Target, lymphocyte antigen 86: MKIFMTPLVALVLLCPSCSSKWTTHTACKDDKLELLYQSCDPLQDFGFSVDHCNNPLSENVNIRFGIILRYDINELFLDINLFSMQKSIFSFSYPVCEVDFPKFSFCGRKKGEKIYYAGKIHNPSFPIGKGEYHILLRLHNENNFTITCANITVISY

Starting nanobody: DVQLVESGGGVVQPGGSLRLSCVASGYTSGINFMGWYRQAPGKEREKVAHIVGSFFTDYADSAKGRFTISRDESKNTVYLQMNSLRPEDTAAYYCRALKFGGSVSYWGQGTLVTVSS

Predicted structure:
Amino acid sequence: MKIFMTPLVALVLLCPSCSSKWTTHTACKDDKLELLYQSCDPLQDFGFSVDHCNNPLSENVNIRFGIILRYDINELFLDINLFSMQKSIFSFSYPVCEVDFPKFSFCGRKKGEKIYYAGKIHNPSFPIGKGEYHILLRLHNENNFTITCANITVISY
Amino acid sequence: DVQLVESGGGVVQPGGSLRLSCVASGYTSGINFMGWYRQAPGKEREKVAHIVGSFFTDYADSAKGRFTISRDESKNTVYLQMNSLRPEDTAAYYCRALKFGGSVSYWGQGTLVTVSS
């Protein structure tokens, strides 16, 4: 009697670390400041970059990012949670897209669309003290569905 | 629920000043974003300024250098000091609040600002 294993079962057995842990990427790096990011979205990695890593960052920071939408974004909110030494020190939510207030060209886009943004964002531009800081970013829509998620590491030398 | 009530609007001559106030009441725990928005007749609503916590402020280009947002957390109040007012600043001014992790924005009913001779 022969036991048949399907190709799918054999593939699963050959991938013991099928966790959705994405690569940590460099968003920018300078002599005094380094920004790293890692997607915490289990279904996608994404591109993100910052043009200049000055400390402090400029008041107008040029960024680029691209993601695929898994949900409509009639509204879009950004949650920011800043940690130092594993302790949350600051958190807030920012309304990125609103129905009657479409600030960005990607606002109002539909599930399945790929969006790309290249432009300036406002930054409070305060000096970052020496150390390692962690930022959890979460984008979510009007129904509180997660659009994407990022772990940001900020290293100030 | 959070309720926001604006006050301090009125009629003022060009070059004048006004200070708007927005008092938050109800379930205010978790509010960390507050902002001022305005809508002129026939125009879309636009952001004027916002404050995160009590320190991190941002301003629209049209407001930068003339308007100042501030917050008194002990009074659950956000302010907009408007200086060097111009006729194009004439609008209904609205206060907005957002809780961390939330998808619901809280809005006031607005206060009218008229800048005319």

The site is a stretch of target strands and their neighboring loops. The binder's CDR1 and CDR2 meet target F90, F92 and Y94, while CDR3 reaches from F77 and D79 across to E98 and E142. Residues are numbered sequentially along each chain, not by an antibody scheme. All structures and binding effects here are computed, not measured. Each mutant is compared with its parent, the best design up to that point.

## Mutant 1: R96V

Binder R96, in CDR3, rests against target P95 and forms a salt bridge with E98. The prediction is that R96V sharply reduces binding. No reliable bound arrangement emerges, plausibly because a short, neutral valine cannot pair with the glutamate.

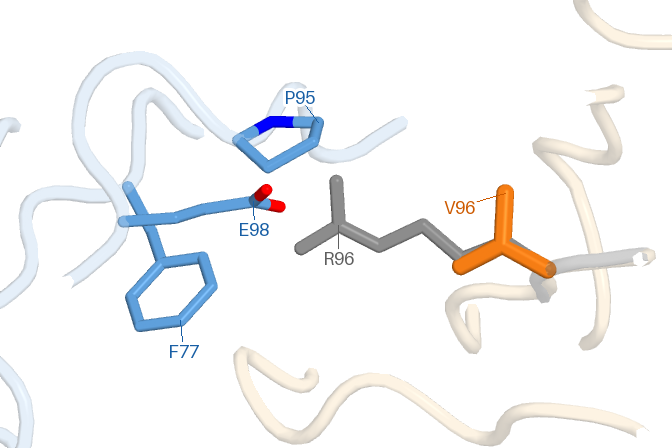
R96V overlaid on the parent's pose near F77, P95 and E98, with the old side chain gray, the new one orange and target residues blue. Each close-up shows one of several predicted models, with close polar atoms joined by dashes; the text counts only contacts that most of the models share.

## Mutant 2: F100Y

Binder F100, also in CDR3, lies against target D79, N81, S91 and F92. The F100Y mutant is predicted to bind more avidly than the parent, and it is carried forward. Tyrosine retains D79, S91 and F92, while binder F56 loses touch with target F126. A ring with a polar tip may suit this partly polar patch, although no new hydrogen bond appears to explain the gain.

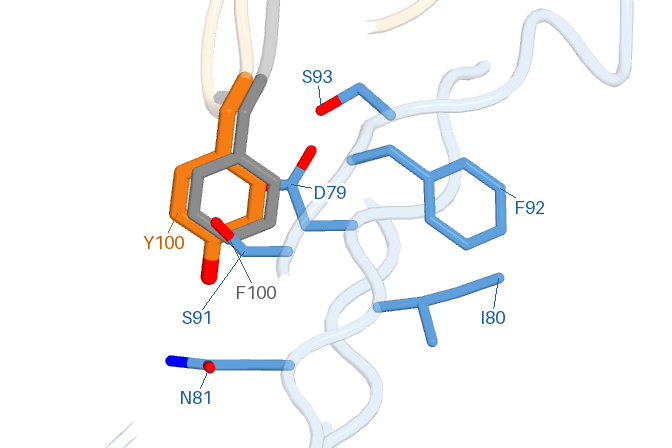
F100Y beside target D79, N81, S91 and F92.

## Mutant 3: G101R

Binder G101 hydrogen-bonds through its backbone to target D79 and S93. Put simply, G101R is expected to leave the binder sticking much as before, so the parent stays. Arginine keeps the S93 bond but only leans on D79, and the backbone of binder G102 gains a bond to target H140. These changes may cancel.

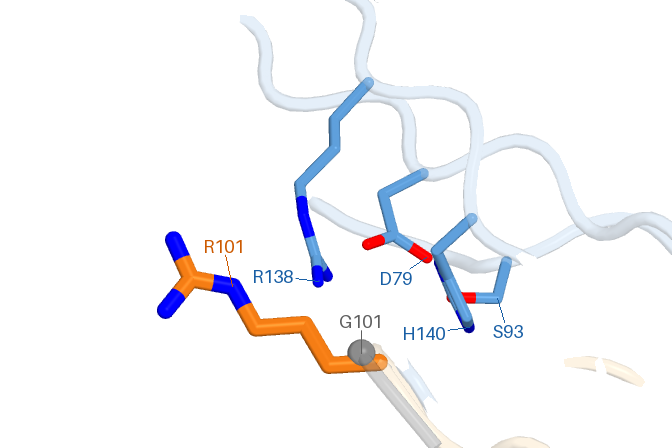
G101R among target D79, S93, R138 and H140.

## Mutant 4: L98E/S103H

In CDR3, L98 nestles among target F77, S93, Y94 and P95, while S103 touches F77, E142 and N144 and bonds to the E142 backbone. In terms of predicted binding, L98E/S103H makes the binder far inferior to the parent. The model finds no dependable placement. A charge in a largely hydrophobic cluster could be costly, as could a bulky ring in place of serine, but the two effects cannot be separated.

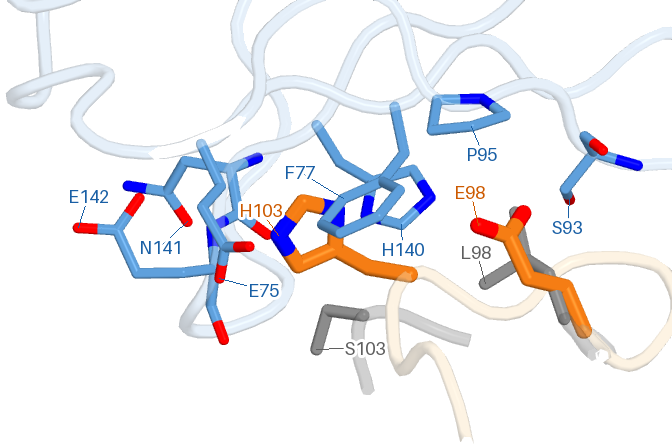
L98E/S103H overlaid on the parent's pose near target F77, S93, P95 and E142.

## Mutant 5: Y100R

The ring of binder Y100 covers target D79, S91 and F92. The predicted effect of Y100R is a steep drop in binding. Arginine touches and hydrogen-bonds to S91 but leaves D79 and F92, and binder N32 gains a bond to the target's S93 backbone. The added bonds apparently cannot replace the ring's broad packing.

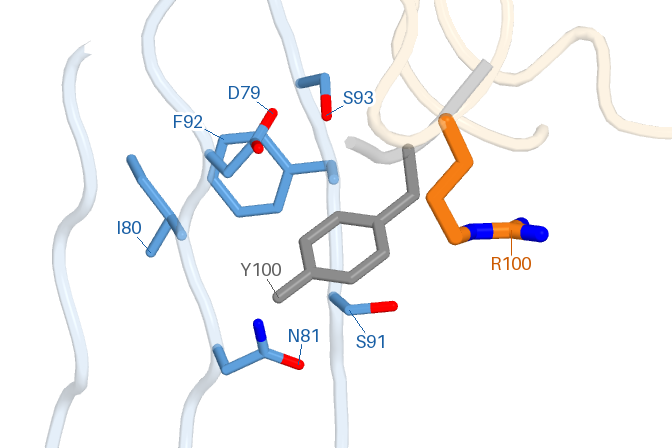
Y100R beside target D79, S91, F92 and S93.

## Mutant 6: F56W

Binder F56, in CDR2, sits against target F90. The F56W mutant is expected to bind more avidly and becomes the parent. Tryptophan lies against F92 and P124 instead, while binder N32 and F55 take up contact with F90. The larger ring probably fills this hydrophobic corner more completely.

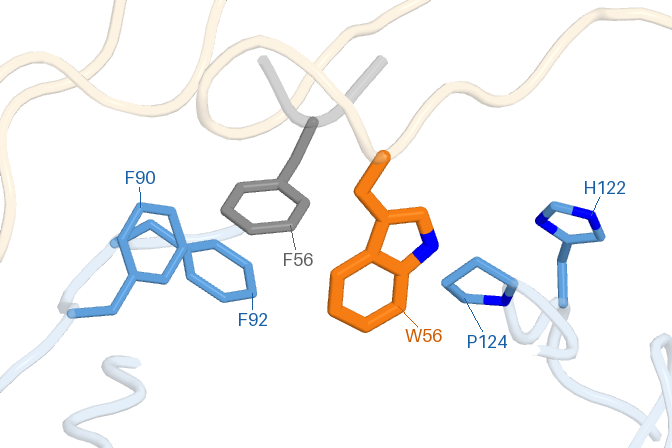
F56W among target F90, F92, H122 and P124.

## Mutant 7: H50N/Y100H

Binder H50, in CDR2, rests on target Y94, and Y100 in this parent spans D79, I80, N81, S91 and F92. With H50N/Y100H, the binder is predicted to stick about as tightly as before, and the pair is not kept.

N50 only grazes Y94, but H100 holds D79, S91 and F92 and bonds to the I80 backbone. Binder W56 gains contact with Y94 and a hydrogen bond to H122, while L98 loses P95. Histidine seems a workable ring here, though opposing effects of the two mutations could be hidden.

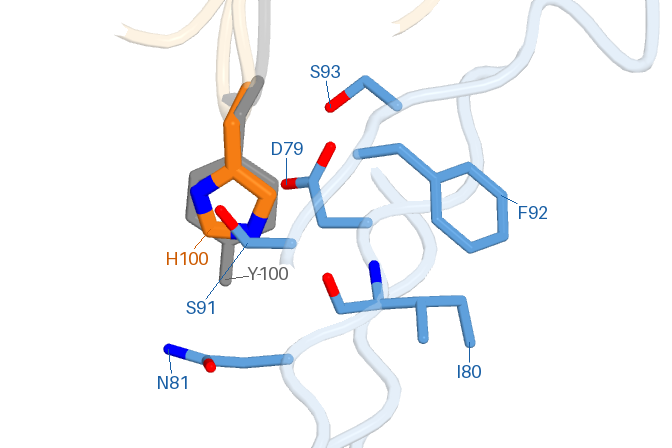
The Y100H mutation beside target D79, I80, S91 and F92.

## Mutant 8: Y100I

Isoleucine now replaces binder Y100 on the patch formed by target D79, I80, N81, S91 and F92. In computed binding, the mutant is much inferior to the parent. I100 reaches only S91. Binder N32 and V52 both lose target F90, although N32 gains a bond to the S93 backbone. Hydrophobicity alone seems insufficient, since a branched chain lacks the ring's flat face.

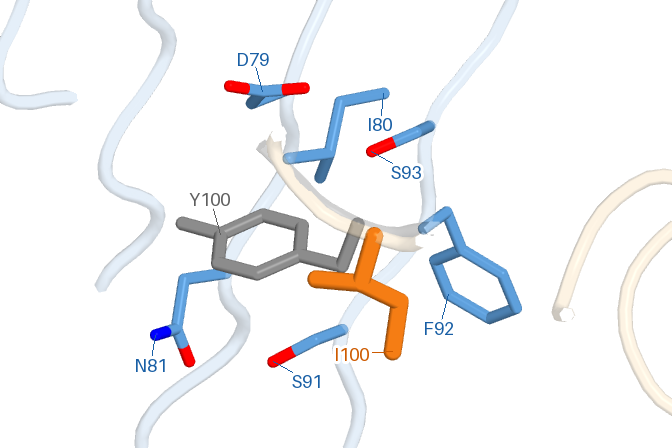
Y100I beside target D79, I80, N81, S91 and F92.

## Mutant 9: G102S/V104S

In CDR3, G102 only brushes target F77, S93 and H140, and V104 has no consistent partner. The computed verdict is that G102S/V104S enhances binding, and both mutations are carried forward. S102 makes the same faint contacts and S104 skims F77, while over in CDR2, W56 gains packing and a hydrogen bond with target H122. The local contacts do not explain the gain. A shift in loop shape is possible, and neither serine can be credited alone.

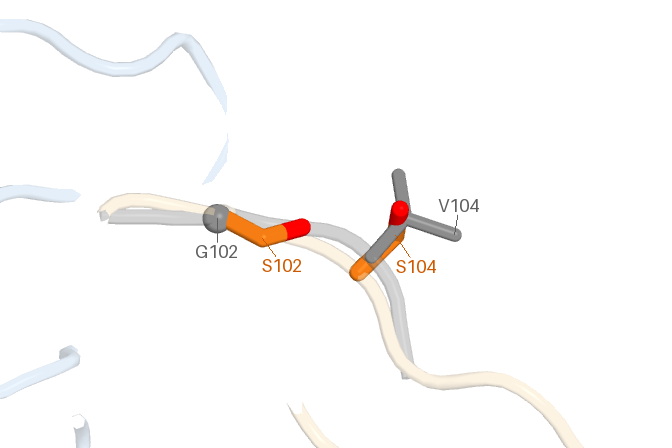
G102S/V104S, with no target residue near enough to draw.

## Mutant 10: R96N

Binder R96 still lies on target P95 and pairs with E98. The R96N mutant is expected to bind far less avidly than the parent. As with valine, no trustworthy complex is obtained, suggesting that polarity cannot substitute for arginine's length and charge.

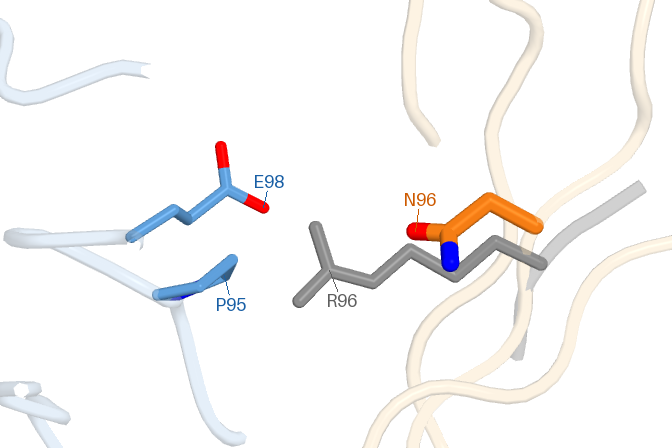
R96N near target P95 and E98.

## Mutant 11: V52I

Binder V52, in CDR2, touches target F90 and F92. In the model, V52I leaves the binder holding on about as firmly, so valine stays. Isoleucine meets the same rings, and its extra carbon appears to fit without adding anything useful.

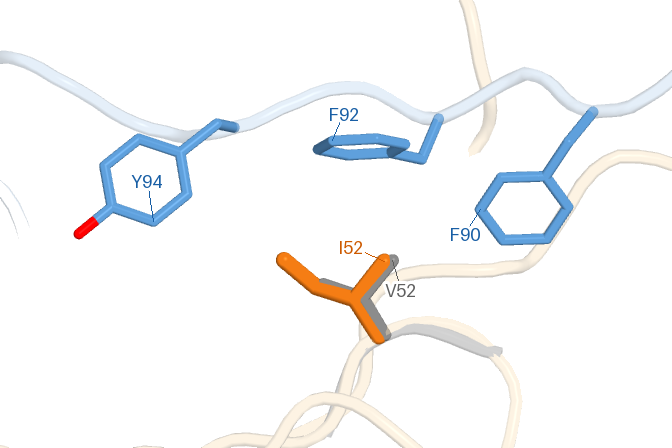
V52I near target F90, F92 and Y94.

## Mutant 12: K99S

Binder K99, in CDR3, makes only glancing contact with target S93. K99S is predicted to put the binder on par with the parent, and it is not adopted. Serine is equally peripheral, though neighboring Y100 picks up target I80. Lysine's charge seems to contribute little here.

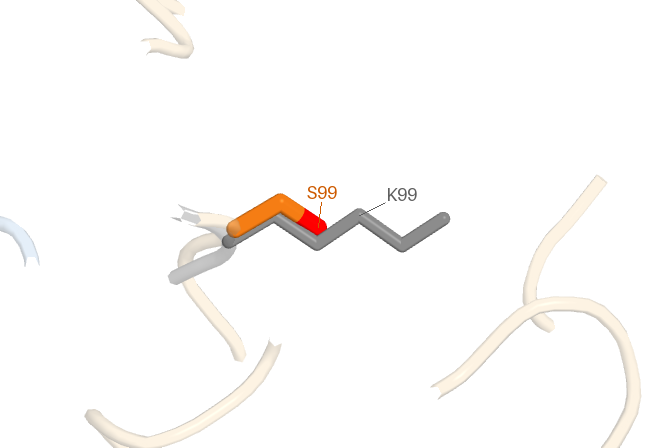
K99S, with no target residue close enough to show.

## Mutant 13: R96H

Histidine takes the place of binder R96, the partner of target P95 and E98. The prediction is greatly reduced binding. Once more, the model cannot place the binder with confidence. Histidine is shorter and mostly uncharged at neutral pH, so it probably cannot sustain the salt bridge.

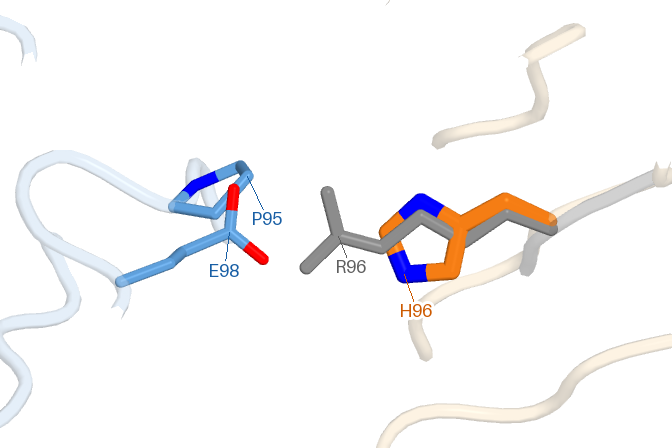
R96H overlaid on the parent's pose near target P95 and E98.

## Mutant 14: G101D

The backbone of binder G101 bonds to target D79 and S93. The G101D mutant is predicted to bind less avidly than the parent. Aspartate keeps the D79 bond and forms a salt bridge with target R138, but it loses the S93 bond and brings negative charge close to D79. Binder S103 also loses F77. Repulsion and lost contacts probably outweigh the new bridge, which fits with arginine being tolerated here.

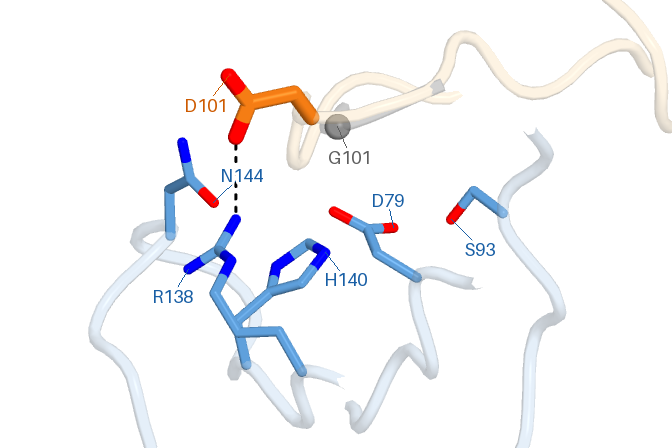
G101D among target D79, S93, R138 and H140.

## Mutant 15: N32D/Y100L

Binder N32, in CDR1, touches target F90 and F92 and bonds to the S91 backbone, while Y100 covers D79, S91 and F92. N32D/Y100L is expected to make the binder stick much less tightly.

D32 retains only F92, and L100 gives up D79. Binder W56 loses target H122, and S103 loses F77. Aspartate lacks asparagine's hydrogen-bond donor and leucine lacks a ring, so either or both may be responsible.

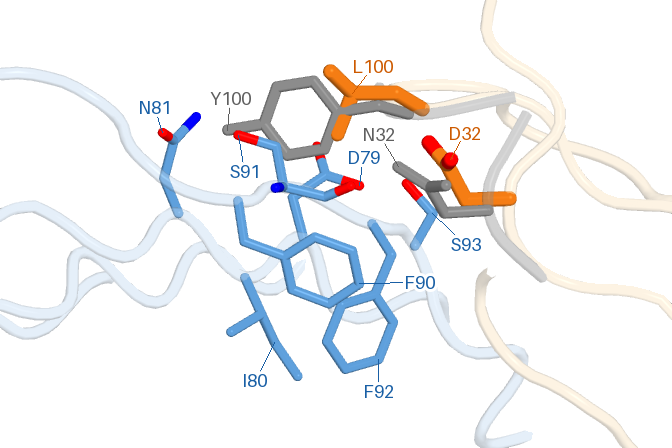
N32D/Y100L near target D79, F90, S91 and F92.

## Mutant 16: Y100G

Y100G removes the binder side chain that rests on target D79, S91 and F92. In modelled binding, this leaves the mutant far inferior to the parent. Glycine scarcely reaches F92 and S93, and a new bond from the backbone of binder K99 to S93 evidently does not make up for the missing ring.

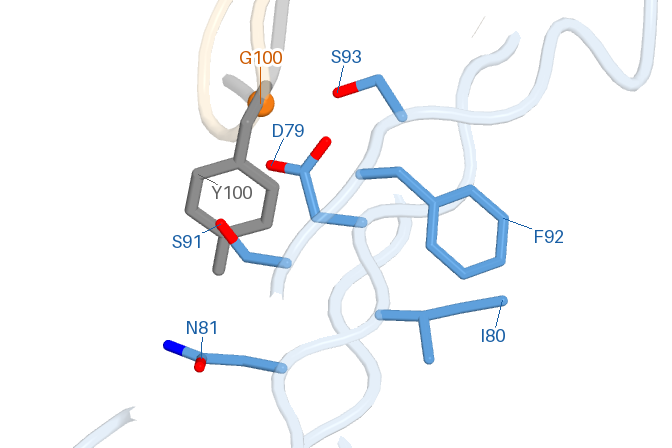
Y100G beside target D79, S91, F92 and S93.

## The resulting design

The best design overall is mutant 9, which carries F56W/F100Y/G102S/V104S and is predicted to bind far better than the starting nanobody.

Its sequence: DVQLVESGGGVVQPGGSLRLSCVASGYTSGINFMGWYRQAPGKEREKVAHIVGSFWTDYADSAKGRFTISRDESKNTVYLQMNSLRPEDTAAYYCRALKYGSSSSYWGQGTLVTVSS

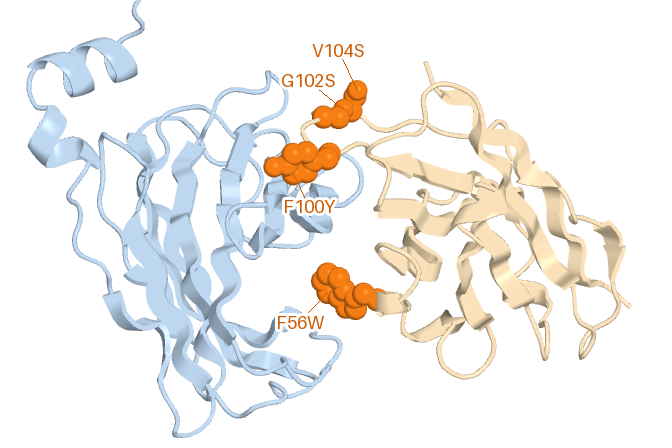
The final complex, with the target pale blue, the binder pale orange and side chains that differ from the start as orange spheres.

## What this target wants

The predictions favor arginine at binder position 96, facing target E98, and an aromatic ring at 100, over D79, S91 and F92. Tyrosine outdoes phenylalanine there, and histidine is tolerated alongside H50N. They also favor tryptophan at 56, against target F92, H122 and P124, and serines at 102 and 104 as a pair.

Binder L98 in its hydrophobic cluster, and the hydrogen-bonding N32 and S103, look worth keeping, although each was changed only together with another residue. Position 52 accepts valine or isoleucine, 99 lysine or serine, and 101 glycine or arginine.

The models argue against shorter, neutral residues at 96, non-aromatic residues at 100, and a negative charge at 101 beside target D79.